The binder covers a mostly helical patch of a YdbL family protein from Oceanospirillaceae, where lysines and arginines mix with a few small or branched hydrophobic residues and a short loop carries a glutamate. None of these antibody Fv designs has been made or assayed: structures and binding outcomes alike are predictions.

Target: MIKYALKTVMKPFILLTLMFSLANTAWALSLDEAKSQGLVGELSNGYLGLVKNGNAAVKNLVDDINRKRRAAYAAKAKKAGVELKIIEIRIGERLQERANKGEYVQRSNGQWQQK

Starting Fv: VH: EVKLEESGGGLVQPGGSMKLSCAASGFTFKDYDMDWVRQSPEKGLEWVAEIGDESYDYAIHYAESVKGRFTVSRDDSKSSVYLQMNSLRAEDTGIYYCSGIKFRYWGQGTLVTVSA VL: QVVLTQSPGIMSASPGEKVTITCSASSSLVSVYWFQQKPGTSPKLWIYSTSNLASGVPARFRGSGSGTSYSLTISRMEAEDAATYYCQQLTSLPFTFGGGTKLEIK

Predicted complex (target, then binder):
Amino acid sequence: MIKYALKTVMKPFILLTLMFSLANTAWALSLDEAKSQGLVGELSNGYLGLVKNGNAAVKNLVDDINRKRRAAYAAKAKKAGVELKIIEIRIGERLQERANKGEYVQRSNGQWQQK
Amino acid sequence: EVKLEESGGGLVQPGGSMKLSCAASGFTFKDYDMDWVRQSPEKGLEWVAEIGDESYDYAIHYAESVKGRFTVSRDDSKSSVYLQMNSLRAEDTGIYYCSGIKFRYWGQGTLVTVSA
Amino acid sequence: QVVLTQSPGIMSASPGEKVTITCSASSSLVSVYWFQQKPGTSPKLWIYSTSNLASGVPARFRGSGSGTSYSLTISRMEAEDAATYYCQQLTSLPFTFGGGTKLEIK
């Protein structure tokens, strides 16, 4: 559940629908594309952050994914009987650890680092 | 009713190997992290290892004292977690518990004695 | 790693006395978790997320604290409360336990 929500919040079908909606002008931006272009990165707390100034589509992508992540983290915390912050810390560490080469992670001091 | 049952403990010489098993029931095993914790009179309770569920991409972590010697694994089809212990030392002696749902449930423990 | 220091290591209390056990952390924590263990048994989750009693734990128990300082309090000691109590942190890997407080009935 959380892995699905964390990796593929924009399901292939949803992404394809967005591309049809934008077919006359532009490709829909996926999380993977936003990460590979250095627009978004993983915060240490399990949420996405903006690495560079992004357009409204990038900001909306981040907001939508973070909202879904928070819901998934809250559900996992409730099942495990721990605080939400405990889950956020654990998943945040894992997401930063498995970030691909060239993607960005934010250090605890707030600085972005490219993997 | 949640039930965790460890097995595989016993007497082993220093440098030897041993594999512990933990069978789980009463909860959706595949959805939860599983941990190993050991207990000795000298060190008390000591966390040993954790293996995550699919939502953590099965992330594995070890206590520094066992890193490189112990391997944790899981088999979700058997609702089981395992601890392979190699290059055992006297300080590894203790009761080994498996624990689930962020330490909410514990098994009865299995005794591991490493004695020259 | 985060070191948890429990105090006292051993104590005795008479029935009806107030008992306080402390757990001090080497760095700030989100919360602590308390376990009760009686001889020959495995630890039982007693208090989670600093202040919440686990199922079946008597109301005379209370957990409190924040940052680096936490405590478990028994408002009125009963004989069945004699056990060893451990605090634990889940904020940072490796997860760590306190050294335990052995509480005896007098």

Numbering is sequential along each chain, not Kabat. Each mutant is built on and compared with the current lead, initially the starting Fv.

## Mutant 1

Heavy-chain D31→G plus light-chain S49→E + L93→F ranks far lower, and no reliable bound structure emerges. In the lead, heavy-chain D31 forms a salt bridge with target K79, and light-chain S49 hydrogen-bonds to target E83. Glycine removes the first interaction, while glutamate would put like charges together at the second. Either could hurt, and the phenylalanine cannot be judged separately.

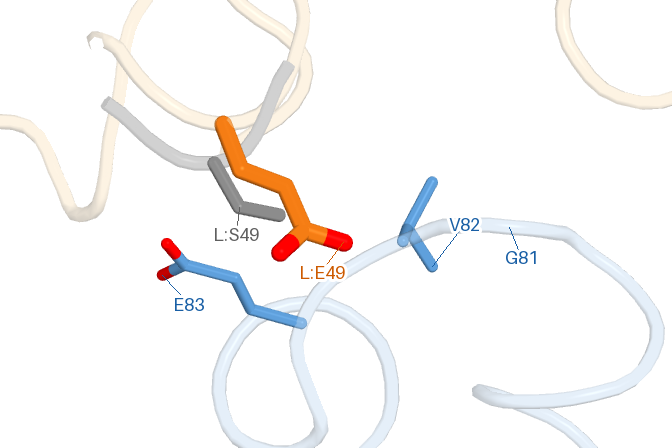
Light-chain S49→E beside target G81, V82 and E83, with the old side chain gray, the new one orange and target residues blue. The close-ups each come from a single predicted structure, whose polar contacts are dashed; the text follows the consensus of the predictions, so the two can differ.

## Mutant 2

With heavy-chain Y56→F + D57→F + R104→G plus light-chain Y33→I, the modelled interface deteriorates sharply, leaving no dependable pose. Several polar links are removed together: heavy-chain D57's salt bridges to target K3, R94 and R98, heavy-chain R104's hydrogen bond to the target G81 backbone, and light-chain Y33's to target E83. The blame cannot be divided.

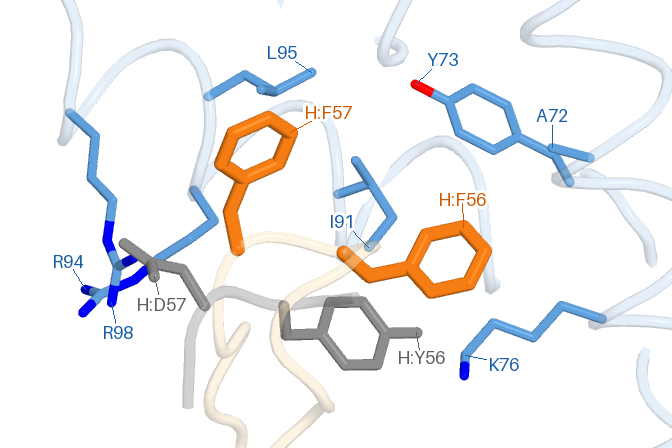
Heavy-chain Y56→F + D57→F among target K76, I91, R94, L95 and R98.

## Mutant 3

Heavy-chain D53→N plus light-chain Y48→V is predicted to be very harmful, and the Fv finds no convincing placement. Asparagine keeps aspartate's shape but lacks the charge that pairs with target K76. Since light-chain Y48 only grazes target G81, the salt bridge is the likelier explanation, although that framework tyrosine might support neighbouring loops.

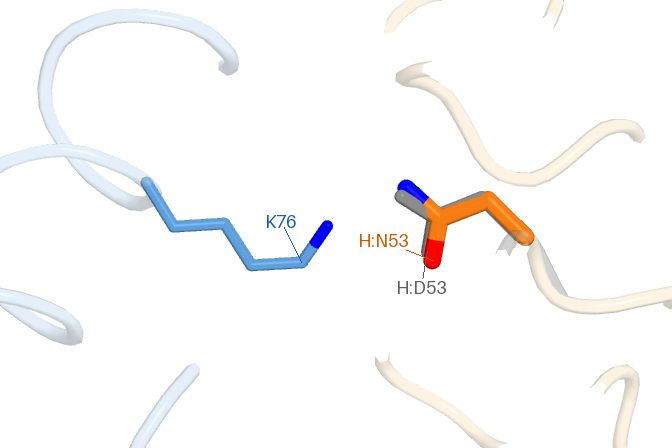
Heavy-chain D53→N near target K76, overlaid on the lead's pose.

## Mutant 4

Heavy-chain D33→E + Y56→E + D57→E plus light-chain L90→Y ranks much lower. Heavy-chain E56 gains a salt bridge to target K76 but gives up the tyrosine's packing on target R90 and I91. Of three salt bridges at heavy-chain 57, only the one to target R98 survives, and heavy-chain E33 makes no steady contact. Light-chain Y90 adds packing on target V82. Apparently, even on a basic surface, acids need the right reach and position.

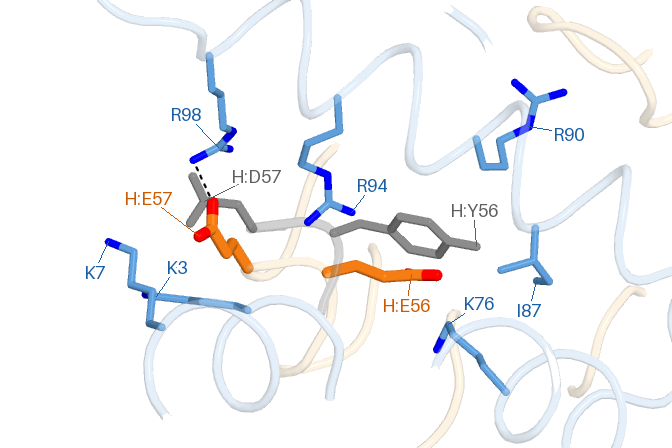
Heavy-chain Y56→E + D57→E with target K3, K76, R90, R94 and R98.

## Mutant 5

Heavy-chain D53→G + S55→L plus light-chain Y33→F causes a large drop in rank. Target K76 loses both a salt bridge and a hydrogen bond, receiving only leucine packing in exchange. Light-chain F33 still rests on target V82 but has no hydroxyl for target E83. Stripping polar partners from these charged residues probably accounts for the decline.

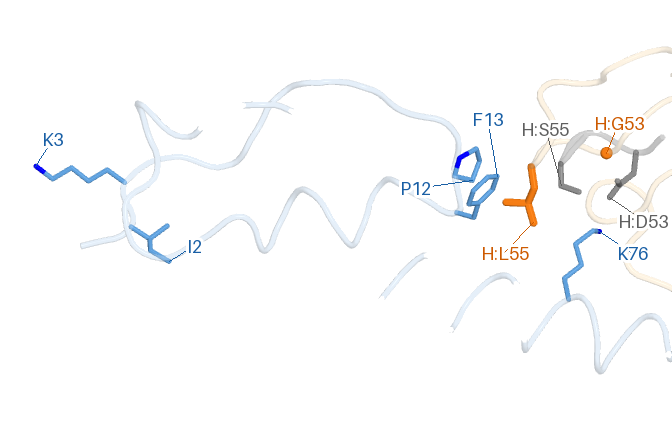
Heavy-chain S55→L + D53→G with target K76, K3 and F13.

## Mutant 6

Heavy-chain K30→S + D57→Y is predicted to be helpful and becomes the current lead. The tyrosine surrenders three salt bridges, keeps the backbone hydrogen bond to target R94, and lies against target R94, L95 and R98. Arginine's long stem and flat head both suit an aromatic ring. Elsewhere, heavy-chain H61 gains a hydrogen bond to target E97, and the heavy-chain D31 backbone gains one to target K76. Heavy-chain 30 has no steady contact before or after, so the tyrosine is the likelier, though unproven, contributor.

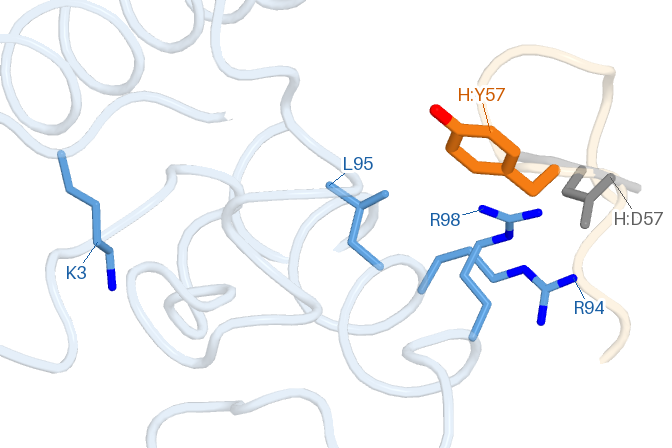
Heavy-chain D57→Y with target K3, R94, L95 and R98.

## Mutant 7

Heavy-chain Y57→E + K102→V plus light-chain S31→N + L90→Q ranks far below the lead and yields no trustworthy complex. It removes the newly added ring, shortens the side chain touching target V82, alters a hydrogen-bond partner of target E83, and puts a polar group where leucine meets target I86. Lost packing is a plausible common cause.

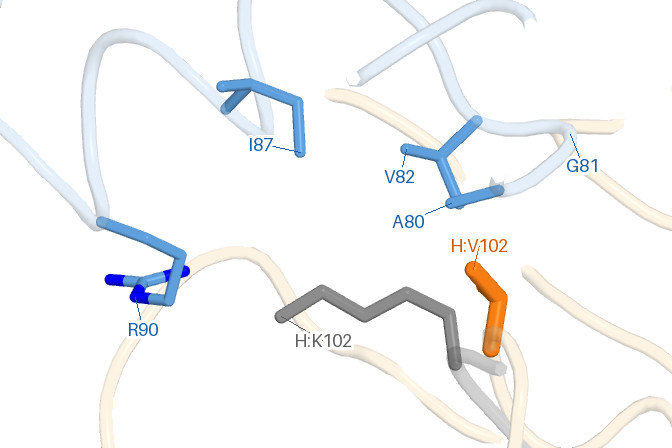
Heavy-chain K102→V overlaid on the lead's pose, near target A80, V82, I87 and R90.

## Mutant 8

The modelled interface deteriorates with heavy-chain Y56→T plus light-chain Y33→W. Threonine only brushes target K76 and R94, whereas tyrosine packed against target K76, R90 and I91. Tryptophan keeps contact with target V82 but loses the hydrogen bond to target E83. Heavy-chain I101 and H61 also let go of target A80 and E97, and small gains around target K79 to G81 evidently fail to compensate.

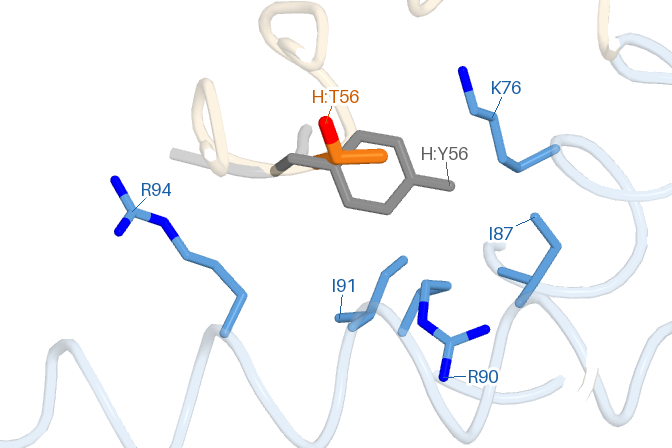
Heavy-chain Y56→T among target K76, I87, R90, I91 and R94.

## Mutant 9

Heavy-chain Y32→D + D53→Y + R104→L is predicted to be severely harmful, with no well-defined binding mode. The original residues pack on target K79, pair with target K76 and hydrogen-bond to the target G81 backbone, respectively. Losing the acid at heavy-chain 53 again accompanies a steep fall, but the other two mutations may share responsibility.

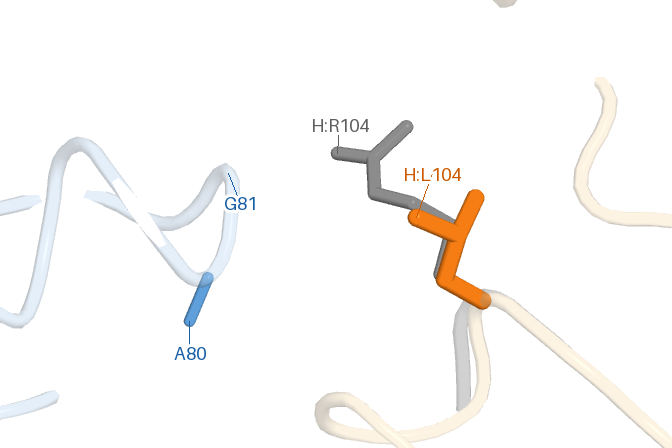
Heavy-chain R104→L near target A80 and G81, overlaid on the lead's pose.

## Mutant 10

Heavy-chain Y32→H + Y56→S + K102→Y plus light-chain L90→I ranks higher, and all four carry forward in the new lead. Heavy-chain K102 touched only target V82, but the tyrosine spreads across target A80, V82, I87 and R90. Filling this largely hydrophobic patch, while removing a positive charge from a basic neighbourhood, may drive the gain.

Heavy-chain S56 trades broad packing for a hydrogen bond to target K76, so a ring is dispensable there in this setting. Heavy-chain H32 and light-chain I90 keep their predecessors' contacts.

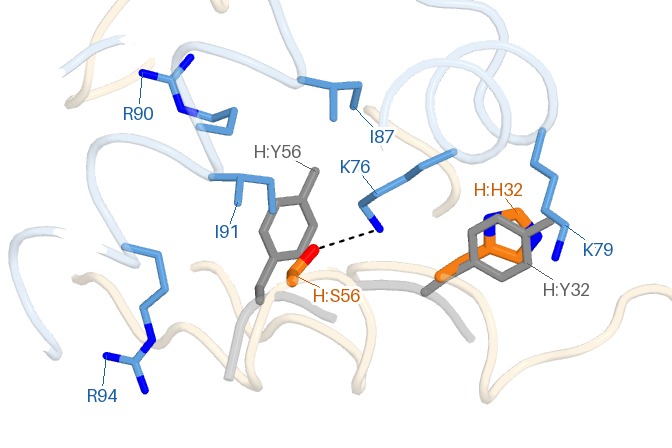
Heavy-chain Y56→S + Y32→H with target K76, K79, R90 and R94.

## Mutant 11

With heavy-chain S55→R + Y58→D + A59→L plus light-chain T91→S, the modelled interface deteriorates badly. New salt bridges join heavy-chain D58 to target R98 and heavy-chain E50 to target R90. However, heavy-chain 55 and 56 lose their hydrogen bonds to target K76, heavy-chain Y57 leaves target L95 and R98, and light-chain 91 drops its backbone bond to target R90. This suggests a shifted CDR-H2 loop that the extra ion pairs cannot make up for.

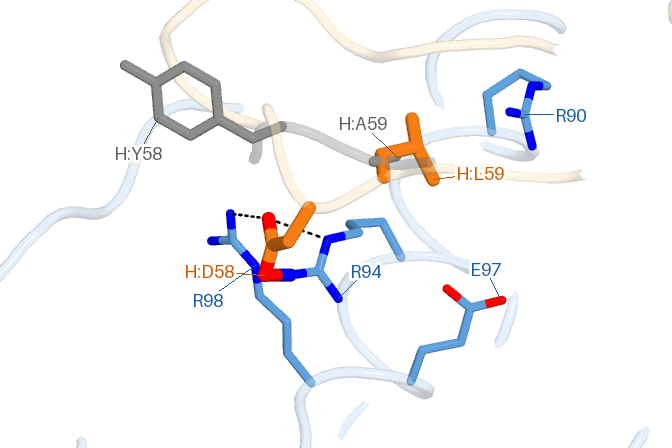
Heavy-chain A59→L + Y58→D beside target R90, R94, E97 and R98.

## Mutant 12

Heavy-chain D31→N + S55→Q plus light-chain Y33→M + S49→T is predicted to be harmless, ranking about level with the lead, which is retained. The salt bridge to target K79 disappears, as do two hydrogen bonds each to target K76 and E83. Light-chain T49 adds some packing on target V82. The contacts do not explain the tolerance, but those bonds are evidently not all essential.

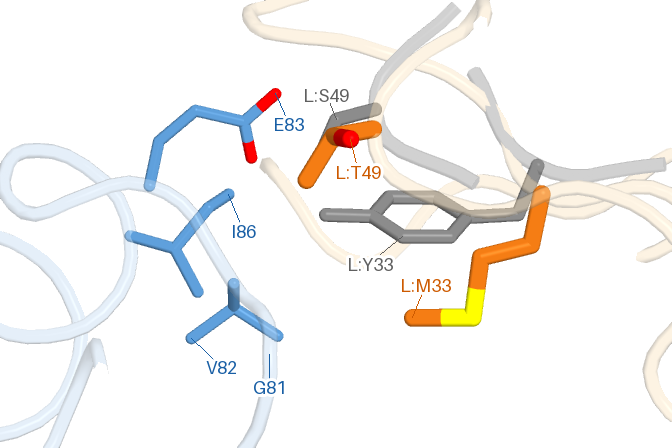
Light-chain S49→T + Y33→M around target G81, V82, E83 and I86.

## Mutant 13

Heavy-chain D53→E + I101→F + Y102→I ranks lower. Glutamate preserves the salt bridge to target K76, but phenylalanine only skims target A80, and the new isoleucine misses target I87. Light-chain I90 and T91 lose their backbone hydrogen bonds to target R90, which now pairs with heavy-chain D33 and E50. A poorer CDR-H3 fit and this rearrangement are the likely costs.

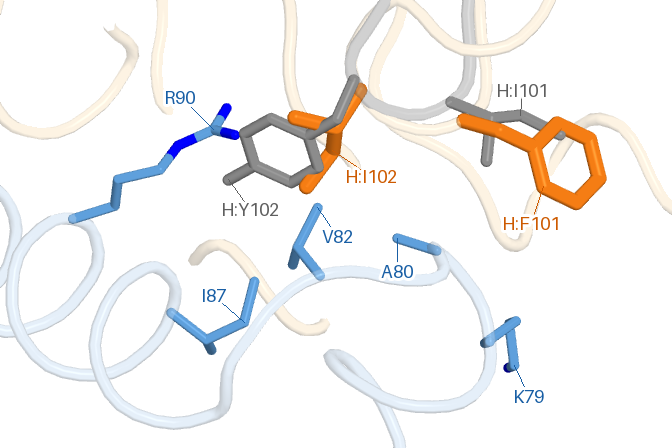
Heavy-chain Y102→I + I101→F against target K79, A80, V82, I87 and R90.

## Mutant 14

Light-chain S49→G + L93→G is predicted to be harmful. Light-chain 49 loses its hydrogen bond and packing with target E83, while light-chain 93 has only marginal contact either way. Because the previous threonine variant kept packing without that bond, lost side-chain contact or greater loop flexibility seems a better explanation than the hydrogen bond alone.

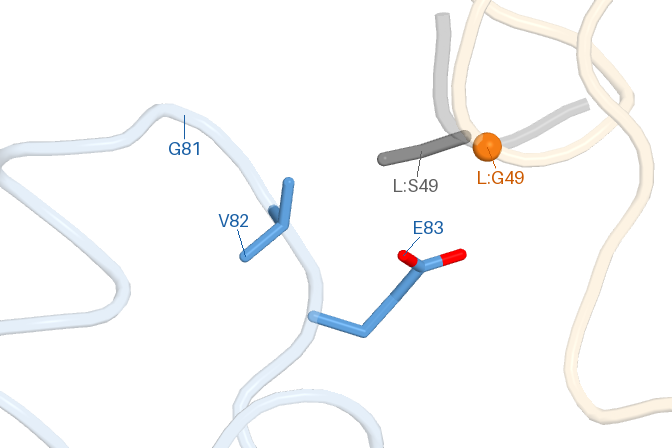
Light-chain S49→G beside target G81, V82 and E83.

## Mutant 15

The modelled interface improves with heavy-chain D31→E + G52→A plus light-chain L93→E, making this the current lead. Where leucine hardly engaged, light-chain E93 packs against target R90 and forms a salt bridge with it, despite the like charge of target E93 nearby. Heavy-chain E31 maintains the pairing with target K79, and heavy-chain A52 just reaches target R94. Heavy-chain S55 and S56 release target K76, and heavy-chain Y57 leaves target L95. The new salt bridge is the most evident gain, though it is never tested alone.

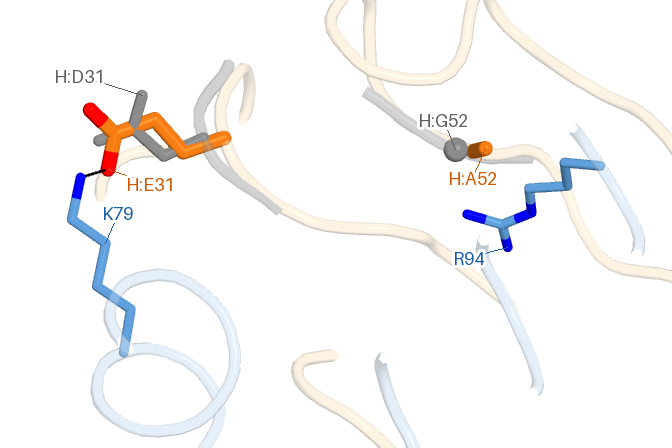
Heavy-chain D31→E + G52→A with target K79 and R94.

## What the target wants

The best design overall combines mutants 6, 10 and 15, and ranks far above the start with a confidently predicted interface.

Final Fv: VH: EVKLEESGGGLVQPGGSMKLSCAASGFTFSEHDMDWVRQSPEKGLEWVAEIADESSYYAIHYAESVKGRFTVSRDDSKSSVYLQMNSLRAEDTGIYYCSGIYFRYWGQGTLVTVSA VL: QVVLTQSPGIMSASPGEKVTITCSASSSLVSVYWFQQKPGTSPKLWIYSTSNLASGVPARFRGSGSGTSYSLTISRMEAEDAATYYCQQITSEPFTFGGGTKLEIK

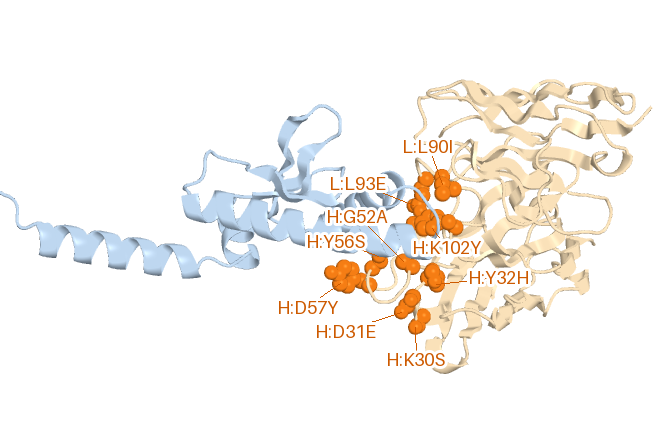
The final complex, with the target pale blue, the binder pale orange and side chains that differ from the start as orange spheres.

The predictions favor well-placed acids facing the target's basic residues: heavy-chain D53 for K76, heavy-chain D33 and E50 for R94, light-chain E93 for R90 and, less critically, heavy-chain E31 for K79. They also favor tyrosines at heavy-chain 57, against target R98, and heavy-chain 102, over target A80, V82, I86 and I87. Branched hydrophobic residues at heavy-chain 101 and light-chain 30 and 90 complete the packing.

Target E83 suits neutral partners such as light-chain S31, Y33 and S49, with some latitude. Heavy-chain R104 holds the target G81 backbone, while the backbone at light-chain 90 and 91 holds target R90.

The predictions argue against removing the acid at heavy-chain 53, replacing heavy-chain R104, putting an acid or glycine at light-chain 49, or gaining salt bridges at the expense of the surrounding fit. Every mutant combines several mutations, so these single-position preferences remain inferences.